# Editing a Nanobody Against a MarR Family Transcriptional Regulator from Brevibacillus

The target is a MarR family winged helix-turn-helix transcriptional regulator from Brevibacillus, and the binder is a nanobody. Both chains are numbered sequentially from their first residue.

Target sequence: MPFPSDVLLAISKRMTDSSWEILQILKSKESLAILDLMALSQLKQSKFSTELARLDGAALIEQQKDPKDNRRIFVSINENGLAIMSYRS

Starting nanobody, the first incumbent: QVQLQESGGGSVQAGGSLKLSCAASGRDFSIYAMGWFRQAPGQDREFVATILSSGDPYYADSVKGRFTISRDNAKNTGYLQMNSLKPEDTAVYYCAAYVLDSDEGGKPNRYWGQGTQVTVSS

Computed backbone of the complex, before any changes:
């Protein structure tokens, strides 16, 4: 169930251009290996890690390990991440 | 741990073609995405192309329709076929690999090659 609109609005004001771009990539792809997401973001590792942590801390994305290789992580947008896209100013 | 070696650069006339290769070596790594960037003197390194673990390719607008990225996972090698080359394509081309290292809890990282020069004369 998505967050209330006042919560989404408050979160949206703390997003960066890079956070929005990562979310847009995930909206388009639904789910990506973390390394493929990093490649599409065109961000260096440190910026990517910071922005991904921002999105995860705001509960806009999910991270899941591959059951066949526990070092492989997949990232996906959740219903709050989808809902917040309409708040991009 | 991961070493990338580019090859295939050189000089060619405008309208010509080149094929770049990027061979990855080292111990205990998995390559998920590979890419190519380029840098002309005094300029920032710019994105050219990437190919995801799925095999899906993505290109900068300036090279779309002229360049083709591909990979051979059995050889841990990526390729960039460059057709219809223009003087504006003159740059050092760098291979990038997005790798999960074998170290405990391995973190996503991007590794660079040493670069290969491409010179396109009019």
């Amino acid at each position: 169930m998505p967050f209330p609109s006042d919560v989404l609005l408050a979160i949206s004001k703390r997003m960066t251009d890079s956070s929005w771009e990562i979310l847009q990539i995930l909206k388009s792809k639904e789910s990506l290996a973390i390394l493929d997401l990093m490649a599409l973001s065109q961000l260096k590792q440190s910026k990517f890690s910071t922005e991904l942590a921002r999105l995860d801390g705001a509960a806009l994305i999910e991270q899941q390990k591959d059951p066949k290789d526990n070092r492989r992580i997949f990232v996906s947008i959740n219903e709050n991440g989808l809902a917040i896209m309409s708040y991009r100013s | 741990q991961v070493q990338l070696q580019e090859s295939g650069g050189g000089s060619v006339q405008a309208g010509g073609s080149l094929k770049l290769s990027c061979a990855a070596s080292g111990r205990d790594f998995s390559i998920y995405a590979m890419g190519w960037f380029r840098q002309a003197p005094g300029q920032d390194r710019e994105f050219v192309a990437t190919i995801l673990s799925s095999g899906d390719p993505y290109y900068a607008d300036s090279v779309k329709g002229r360049f083709t990225i591909s990979r051979d996972n059995a050889k841990n090698t990526g390729y960039l076929q460059m057709n219809s080359l223009k003087p504006e394509d003159t740059a050092v081309y760098y291979c990038a690999a997005y790798v999960l290292d074998s170290d405990e809890g391995g973190k996503p990282n991007r590794y660079w090659g040493q670069g290969t020069q491409v010179t396109v004369s009019s």

Structures and outcomes alike are computed, not measured, and the effects on binding still await any experimental test.

1. Our first candidate carries the edit Y58I, in CDR2 of the nanobody. It is predicted to bind more weakly than the incumbent, so Y58 stays. In the incumbent, the Y58 side chain hydrogen-bonds to the target's K29 and also packs against K29 and L40. Isoleucine keeps only the L40 contact. A likely reason for the drop is that isoleucine is purely hydrophobic and cannot replace the hydrogen bond that tyrosine's hydroxyl group makes possible.

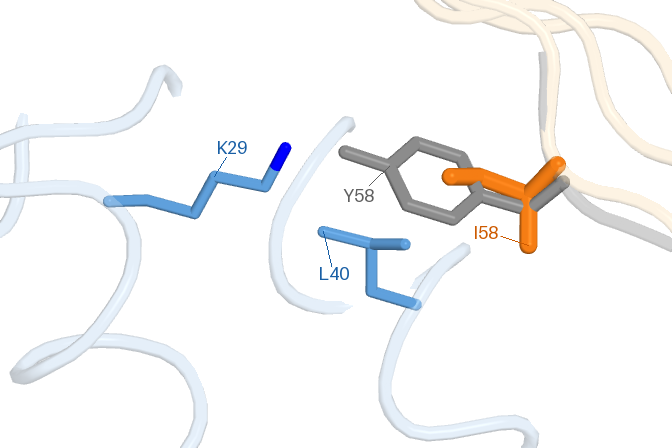
Close-up of Y58I, with the old side chain in gray, the new one in orange and the target's K29 and L40 in blue. Throughout, dashed lines are the polar contacts of just the one model drawn; some don't hold up in repeat predictions, and the text doesn't count them.

2. The next edit is N109S, near the end of the long CDR3 loop. Predicted affinity rises, and this candidate becomes the new incumbent. N109 rests against the target's Q45; S109, a smaller polar residue, hydrogen-bonds to that same Q45 instead. Elsewhere, the binder's Y58 no longer packs on K29, though it keeps its hydrogen bond there. One contact with Q45 has been exchanged for another, so the contacts alone don't settle where the gain comes from.

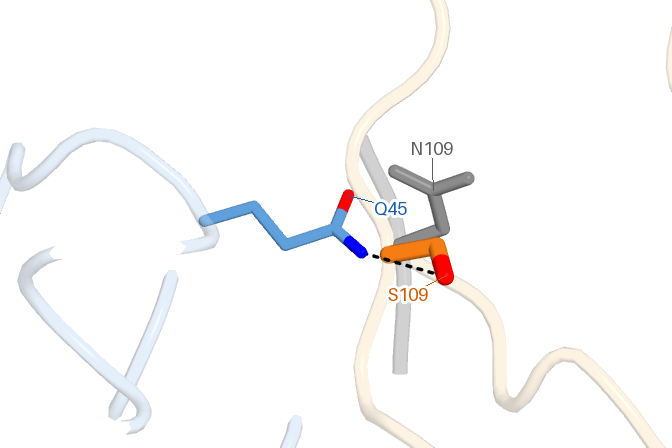
Close-up of N109S beside the target's Q45.

3. With S109 in place, the third candidate makes the edit S53K in CDR2. Predicted binding is far weaker, and the incumbent stands. S53 holds the target's D36 in two ways, through a backbone hydrogen bond and through a side-chain one. With lysine, the model no longer settles on a reliable arrangement of the two proteins, so there are no trustworthy new contacts to read. One might expect a positive lysine to suit the negative D36. Perhaps its much longer side chain simply doesn't fit where the small serine did.

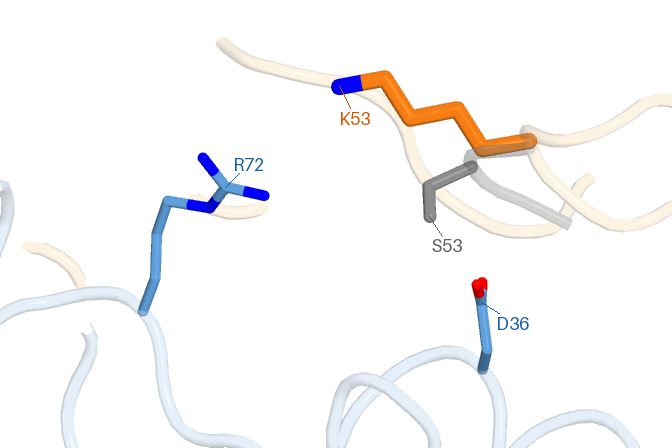
Close-up of S53K, with the target's D36 and R72 drawn.

4. Now we move back to CDR3 for R110I. Predicted affinity is essentially unchanged, and the incumbent is kept. R110 touches the target through its backbone, which hydrogen-bonds to Q45, and I110 still makes that bond. The new side chain also packs on the target's M38, a sensible hydrophobic pairing, while the binder's Y32 loses its contact with L35. The gain and the loss may roughly offset each other.

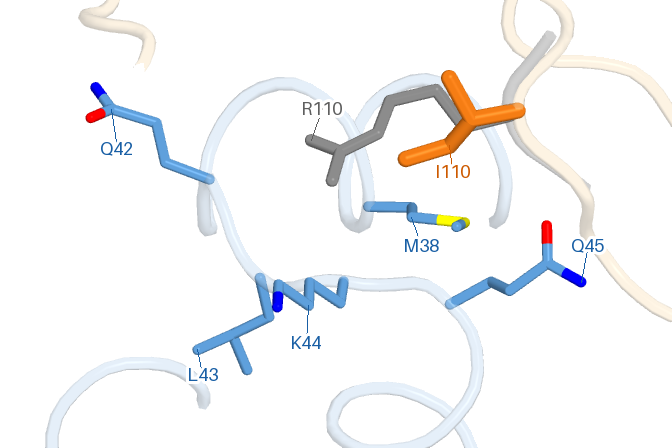
Close-up of R110I, with the target's M38, Q42, L43, K44 and Q45 drawn.

5. The same position gets a different edit, R110E, which swaps a positive side chain for a negative one. This candidate is predicted to bind more weakly, so R110 remains. E110 packs on the target's K44 and Q45, but its backbone hydrogen bond to Q45 is gone. The neighboring P108 picks up a backbone bond to Q45 and loses its packing on F48. Glutamate beside a lysine looks attractive on paper, yet the model shows no salt bridge between them. The contacts don't clearly account for the drop.

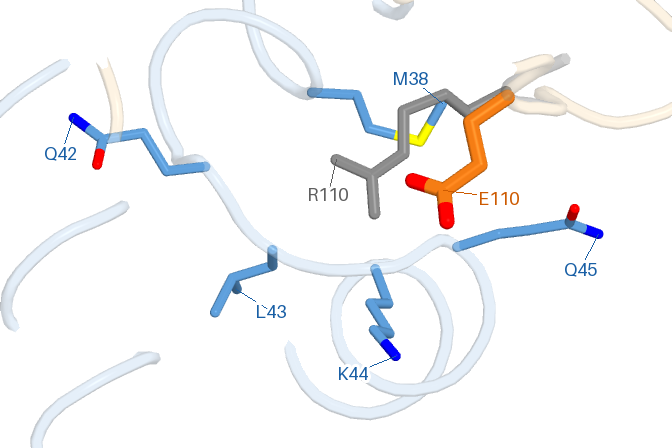
Close-up of R110E, with the target's M38, Q42, L43, K44 and Q45 drawn.

6. Candidate six edits CDR2 again, with L52K. Predicted binding is much weaker, and the edit is dropped. In the incumbent, L52 packs on the target's L40 and against D36. Once lysine is there, the modeled complex loses its confident placement, and K52's contacts can't be read. A reasonable inference is that a charged side chain is a poor replacement for a hydrophobic one that sits against L40.

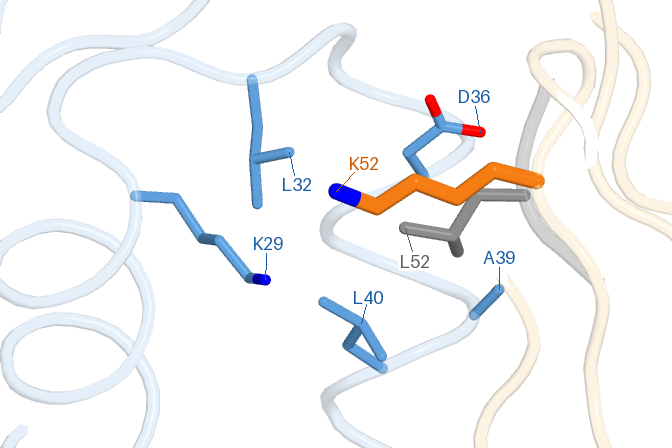
Close-up of L52K, the variant laid onto the earlier design's pose, with the target's K29, L32, D36, A39 and L40 drawn.

7. Next comes D28A, in CDR1. Predicted affinity falls, and D28 is retained. The aspartate makes only slight contact with the target's R71, and the alanine makes no lasting contact at all. Several things shift around it: the binder's Y32 packs on the target's A33, the binder's own A33 forms a backbone hydrogen bond to D36, and P108 gains one to Q45 while losing F48. The simplest reading is that removing a negative charge close to a positive arginine costs some attraction, although those other shifts blur the picture.

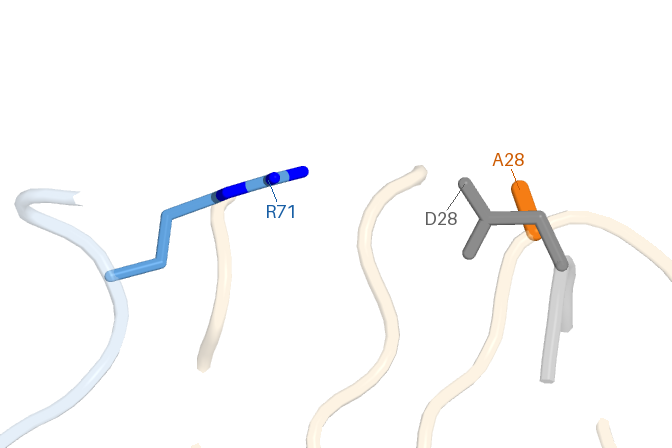
Close-up of D28A beside the target's R71.

8. The eighth candidate tests Y98L in CDR3. It is predicted to bind far more weakly, and the incumbent holds. Y98 lies against three hydrophobic target residues, L35, M38 and A39. Leucine is hydrophobic too, so the polarity of the site is respected, but the model can no longer place the complex with confidence. What leucine lacks is the broad aromatic ring, and that may be what this patch needs.

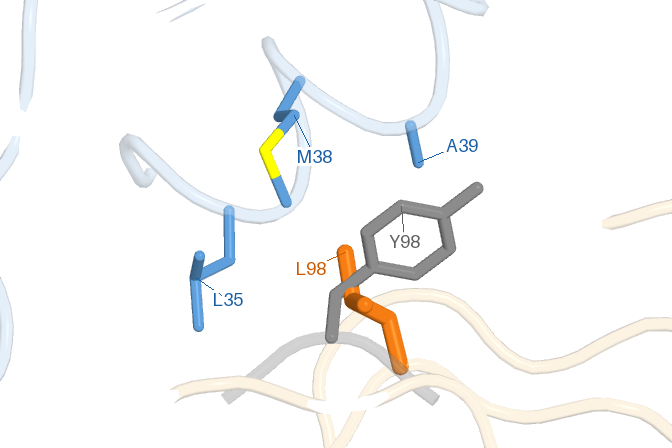
Close-up of Y98L, with the target's L35, M38 and A39 drawn.

9. Back in CDR2, the edit is Y58L. Predicted binding is far weaker, so the tyrosine stays once more. As with isoleucine earlier, the new side chain still packs on the target's L40 but gives up the hydrogen bond to K29, which probably contributes to the drop. This time P108 also loses its packing on I34 and F48, while gaining a backbone hydrogen bond to Q45. Why leucine should fare so much worse than isoleucine isn't something the contacts fully explain.

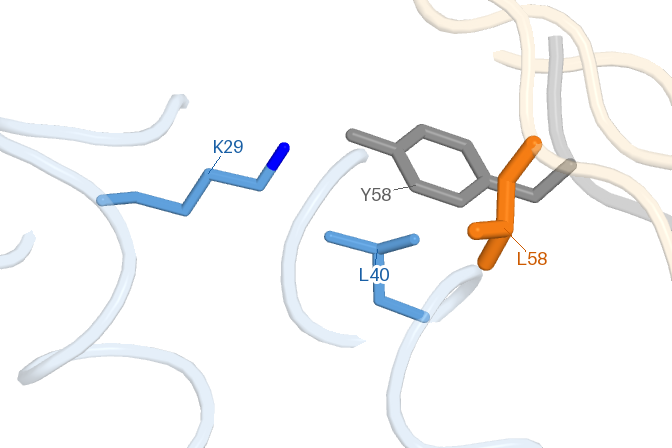
Close-up of Y58L, with the target's K29 and L40 drawn.

10. Candidate ten returns to CDR3 with Y98D. Predicted affinity falls sharply, and the incumbent is unchanged. The tyrosine's neighbors are still L35, M38 and A39 on the target, and aspartate puts a small, charged group among them. Again no dependable pose comes out of the model. Aspartate has neither the aromatic ring nor the hydrophobic surface to cover this patch, which plausibly explains the loss.

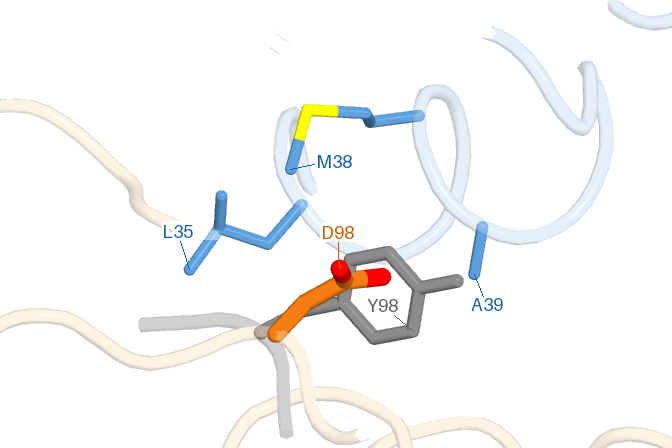
Close-up of Y98D, with the target's L35, M38 and A39 drawn.

11. Two positions along the loop, we try L100Q. This one is predicted to bind more weakly, and L100 is kept. The leucine packs on the target's L35 and R71. Glutamine stays against R71 and adds a side-chain hydrogen bond to that residue's backbone, but it leaves L35. Around it, P108 loses I34 and F48 and gains a backbone bond to Q45, Y32 reaches the target's A33, and the binder's A33 bonds to D36 through its backbone. The new hydrogen bond apparently doesn't repay the hydrophobic contact that is lost.

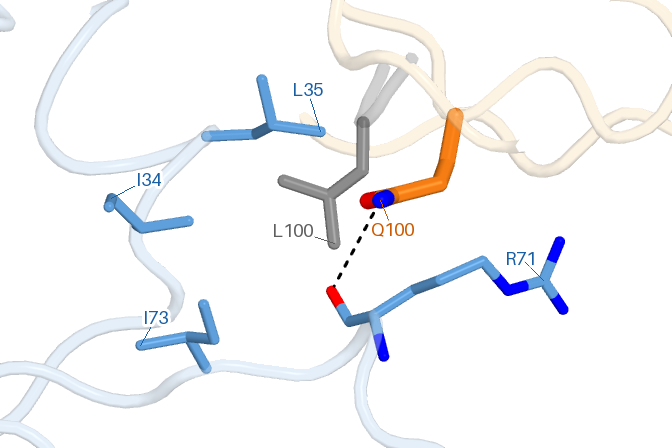
Close-up of L100Q, with the target's I34, L35, R71 and I73 drawn.

12. In CDR1, the edit is I31T. Predicted binding is stronger, and the incumbent now carries T31 along with S109. The isoleucine had no lasting contact with the target, whereas T31 packs on R72. Nearby, D28 now packs on R71, and Y32 lets go of L35. Threonine is the more polar residue, so it may simply be better suited than isoleucine to a place beside charged arginines.

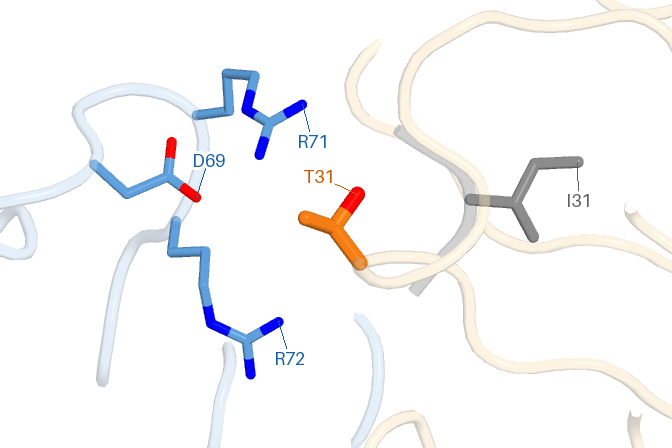
Close-up of I31T, the old binder laid onto the new pose, with the target's D69, R71 and R72 drawn.

13. The following candidate introduces T50Y, at the start of CDR2. It is predicted to bind more weakly, and T50 is restored. The threonine only grazes A39 and L40 on the target. Tyrosine does much more on its own account: its side chain hydrogen-bonds to the backbone of A39 and packs on A39 and Q42. Meanwhile the binder's F47, a framework residue, loses its packing on Q42. Perhaps the bulky newcomer crowds out a contact that was already working.

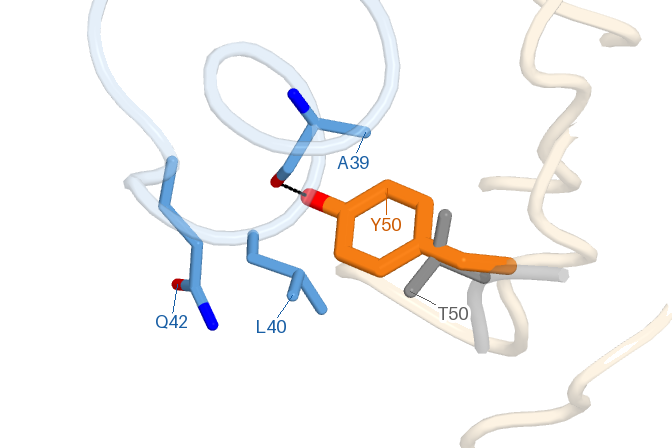
Close-up of T50Y, with the target's A39, L40 and Q42 drawn.

14. CDR1 is edited again, this time with S30D. Predicted affinity rises, and D30 joins T31 and S109 in the new incumbent. S30 had only a passing contact with the target's R72. D30 forms salt bridges with both R71 and R72, and its backbone hydrogen-bonds to R72. Farther away, R110 makes a backbone hydrogen bond to Q45. A negative side chain facing two positive ones is a natural match, and that is the likeliest source of the gain.

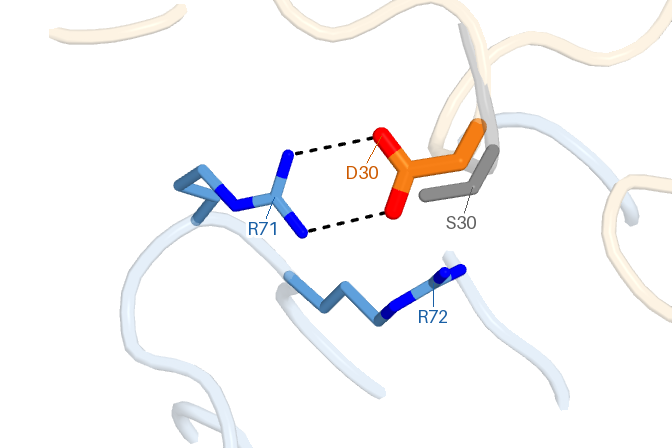
Close-up of S30D, with the target's R71 and R72 drawn.

15. What about S109Y, which revisits an edited position in CDR3? The predicted affinity is about the same, so the incumbent is retained. The serine's hydrogen bond to the target's Q45 gives way to packing by tyrosine on that residue, and R110 loses its backbone bond to Q45. Despite the large difference in size, the site seems tolerant, and the contacts give no clear reason to prefer either residue.

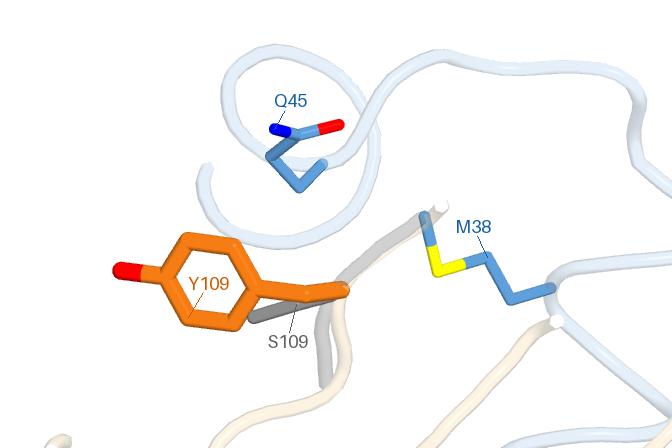
Close-up of S109Y, with the target's M38 and Q45 drawn.

16. Another return, now with Y98W. Predicted binding is roughly level with the incumbent, and Y98 stays. Tryptophan packs on the same three target residues as tyrosine: L35, M38 and A39. The one recorded loss is R110's backbone hydrogen bond to Q45. Both side chains are large and aromatic, which is probably why one can stand in for the other here.

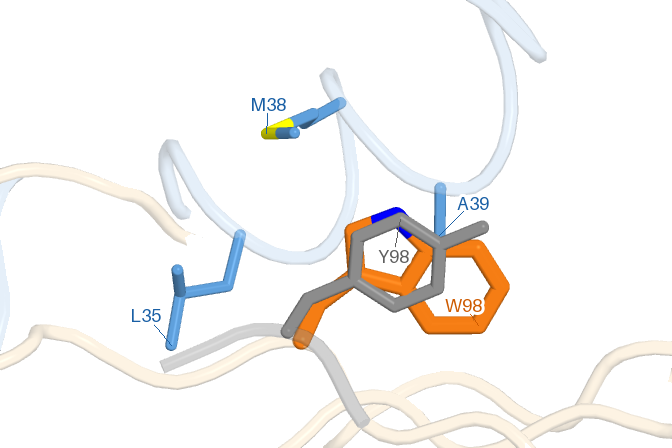
Close-up of Y98W, with the target's L35, M38 and A39 drawn.

17. This candidate carries S109A. Its predicted affinity is effectively unchanged, and the incumbent keeps its serine. Alanine can't make the side-chain hydrogen bond to the target's Q45, and it only lightly touches M38 and Q45. Since losing that bond makes no visible difference to the prediction, the bond is probably worth little here.

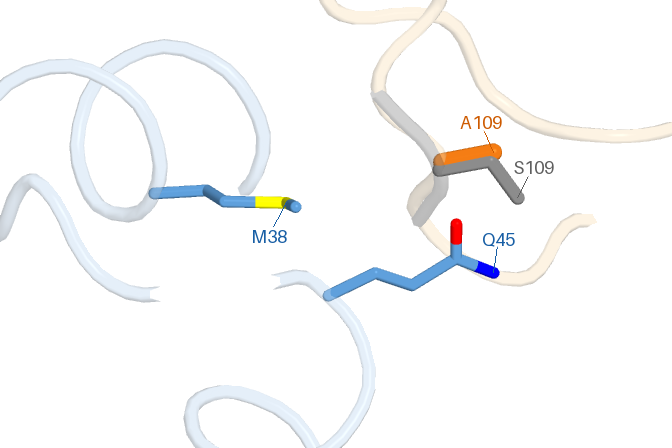
Close-up of S109A, with the target's M38 and Q45 drawn.

The overall best is therefore the incumbent set by S30D. It differs from the starting nanobody by three edits, S30D, I31T and N109S, and is predicted to bind far more tightly than the start.

Final nanobody: QVQLQESGGGSVQAGGSLKLSCAASGRDFDTYAMGWFRQAPGQDREFVATILSSGDPYYADSVKGRFTISRDNAKNTGYLQMNSLKPEDTAVYYCAAYVLDSDEGGKPSRYWGQGTQVTVSS

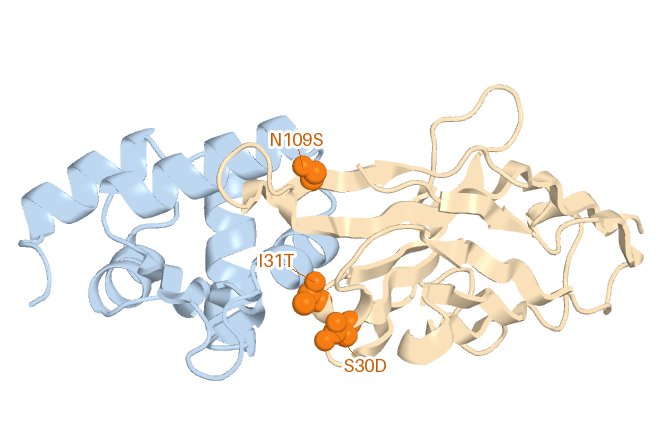
The whole final complex, with the target in pale blue, the binder in pale orange and the side chains that differ from the start as orange spheres.

So what does this target want from a binder? The predictions favor three kinds of contact. First, the hydrophobic patch of L35, M38 and A39 calls for a large aromatic side chain at binder position 98. Tyrosine and tryptophan are predicted to do about equally well, while leucine and aspartate do far worse. Hydrophobic leucines at 52 and 100 also appear worth keeping, though only lysine was tried at the first and only glutamine at the second.

Second, the positive pair R71 and R72 favors negative charge from CDR1. D30 forms salt bridges with both arginines, D28 forms one with R71 in the final model, and T31 packs beside them. Removing the charge at 28 is predicted to weaken binding.

Third, D36 favors a small hydrogen-bonding residue such as S53, and the long lysine is predicted to be very costly there. Tyrosine at 58 is favored over isoleucine and leucine. Its early hydrogen bond to K29 may be part of the reason, but the final model shows only its packing on L40, so that explanation stays tentative.

Around Q45, the predictions are more forgiving. At 109, serine, alanine and tyrosine come out about level, and the starting asparagine was weaker than serine for reasons the contacts leave open. At 110, isoleucine matches arginine, but glutamate is best avoided. The T50Y result adds a general caution: a side chain can gain contacts of its own while the predicted binding of the whole design gets weaker.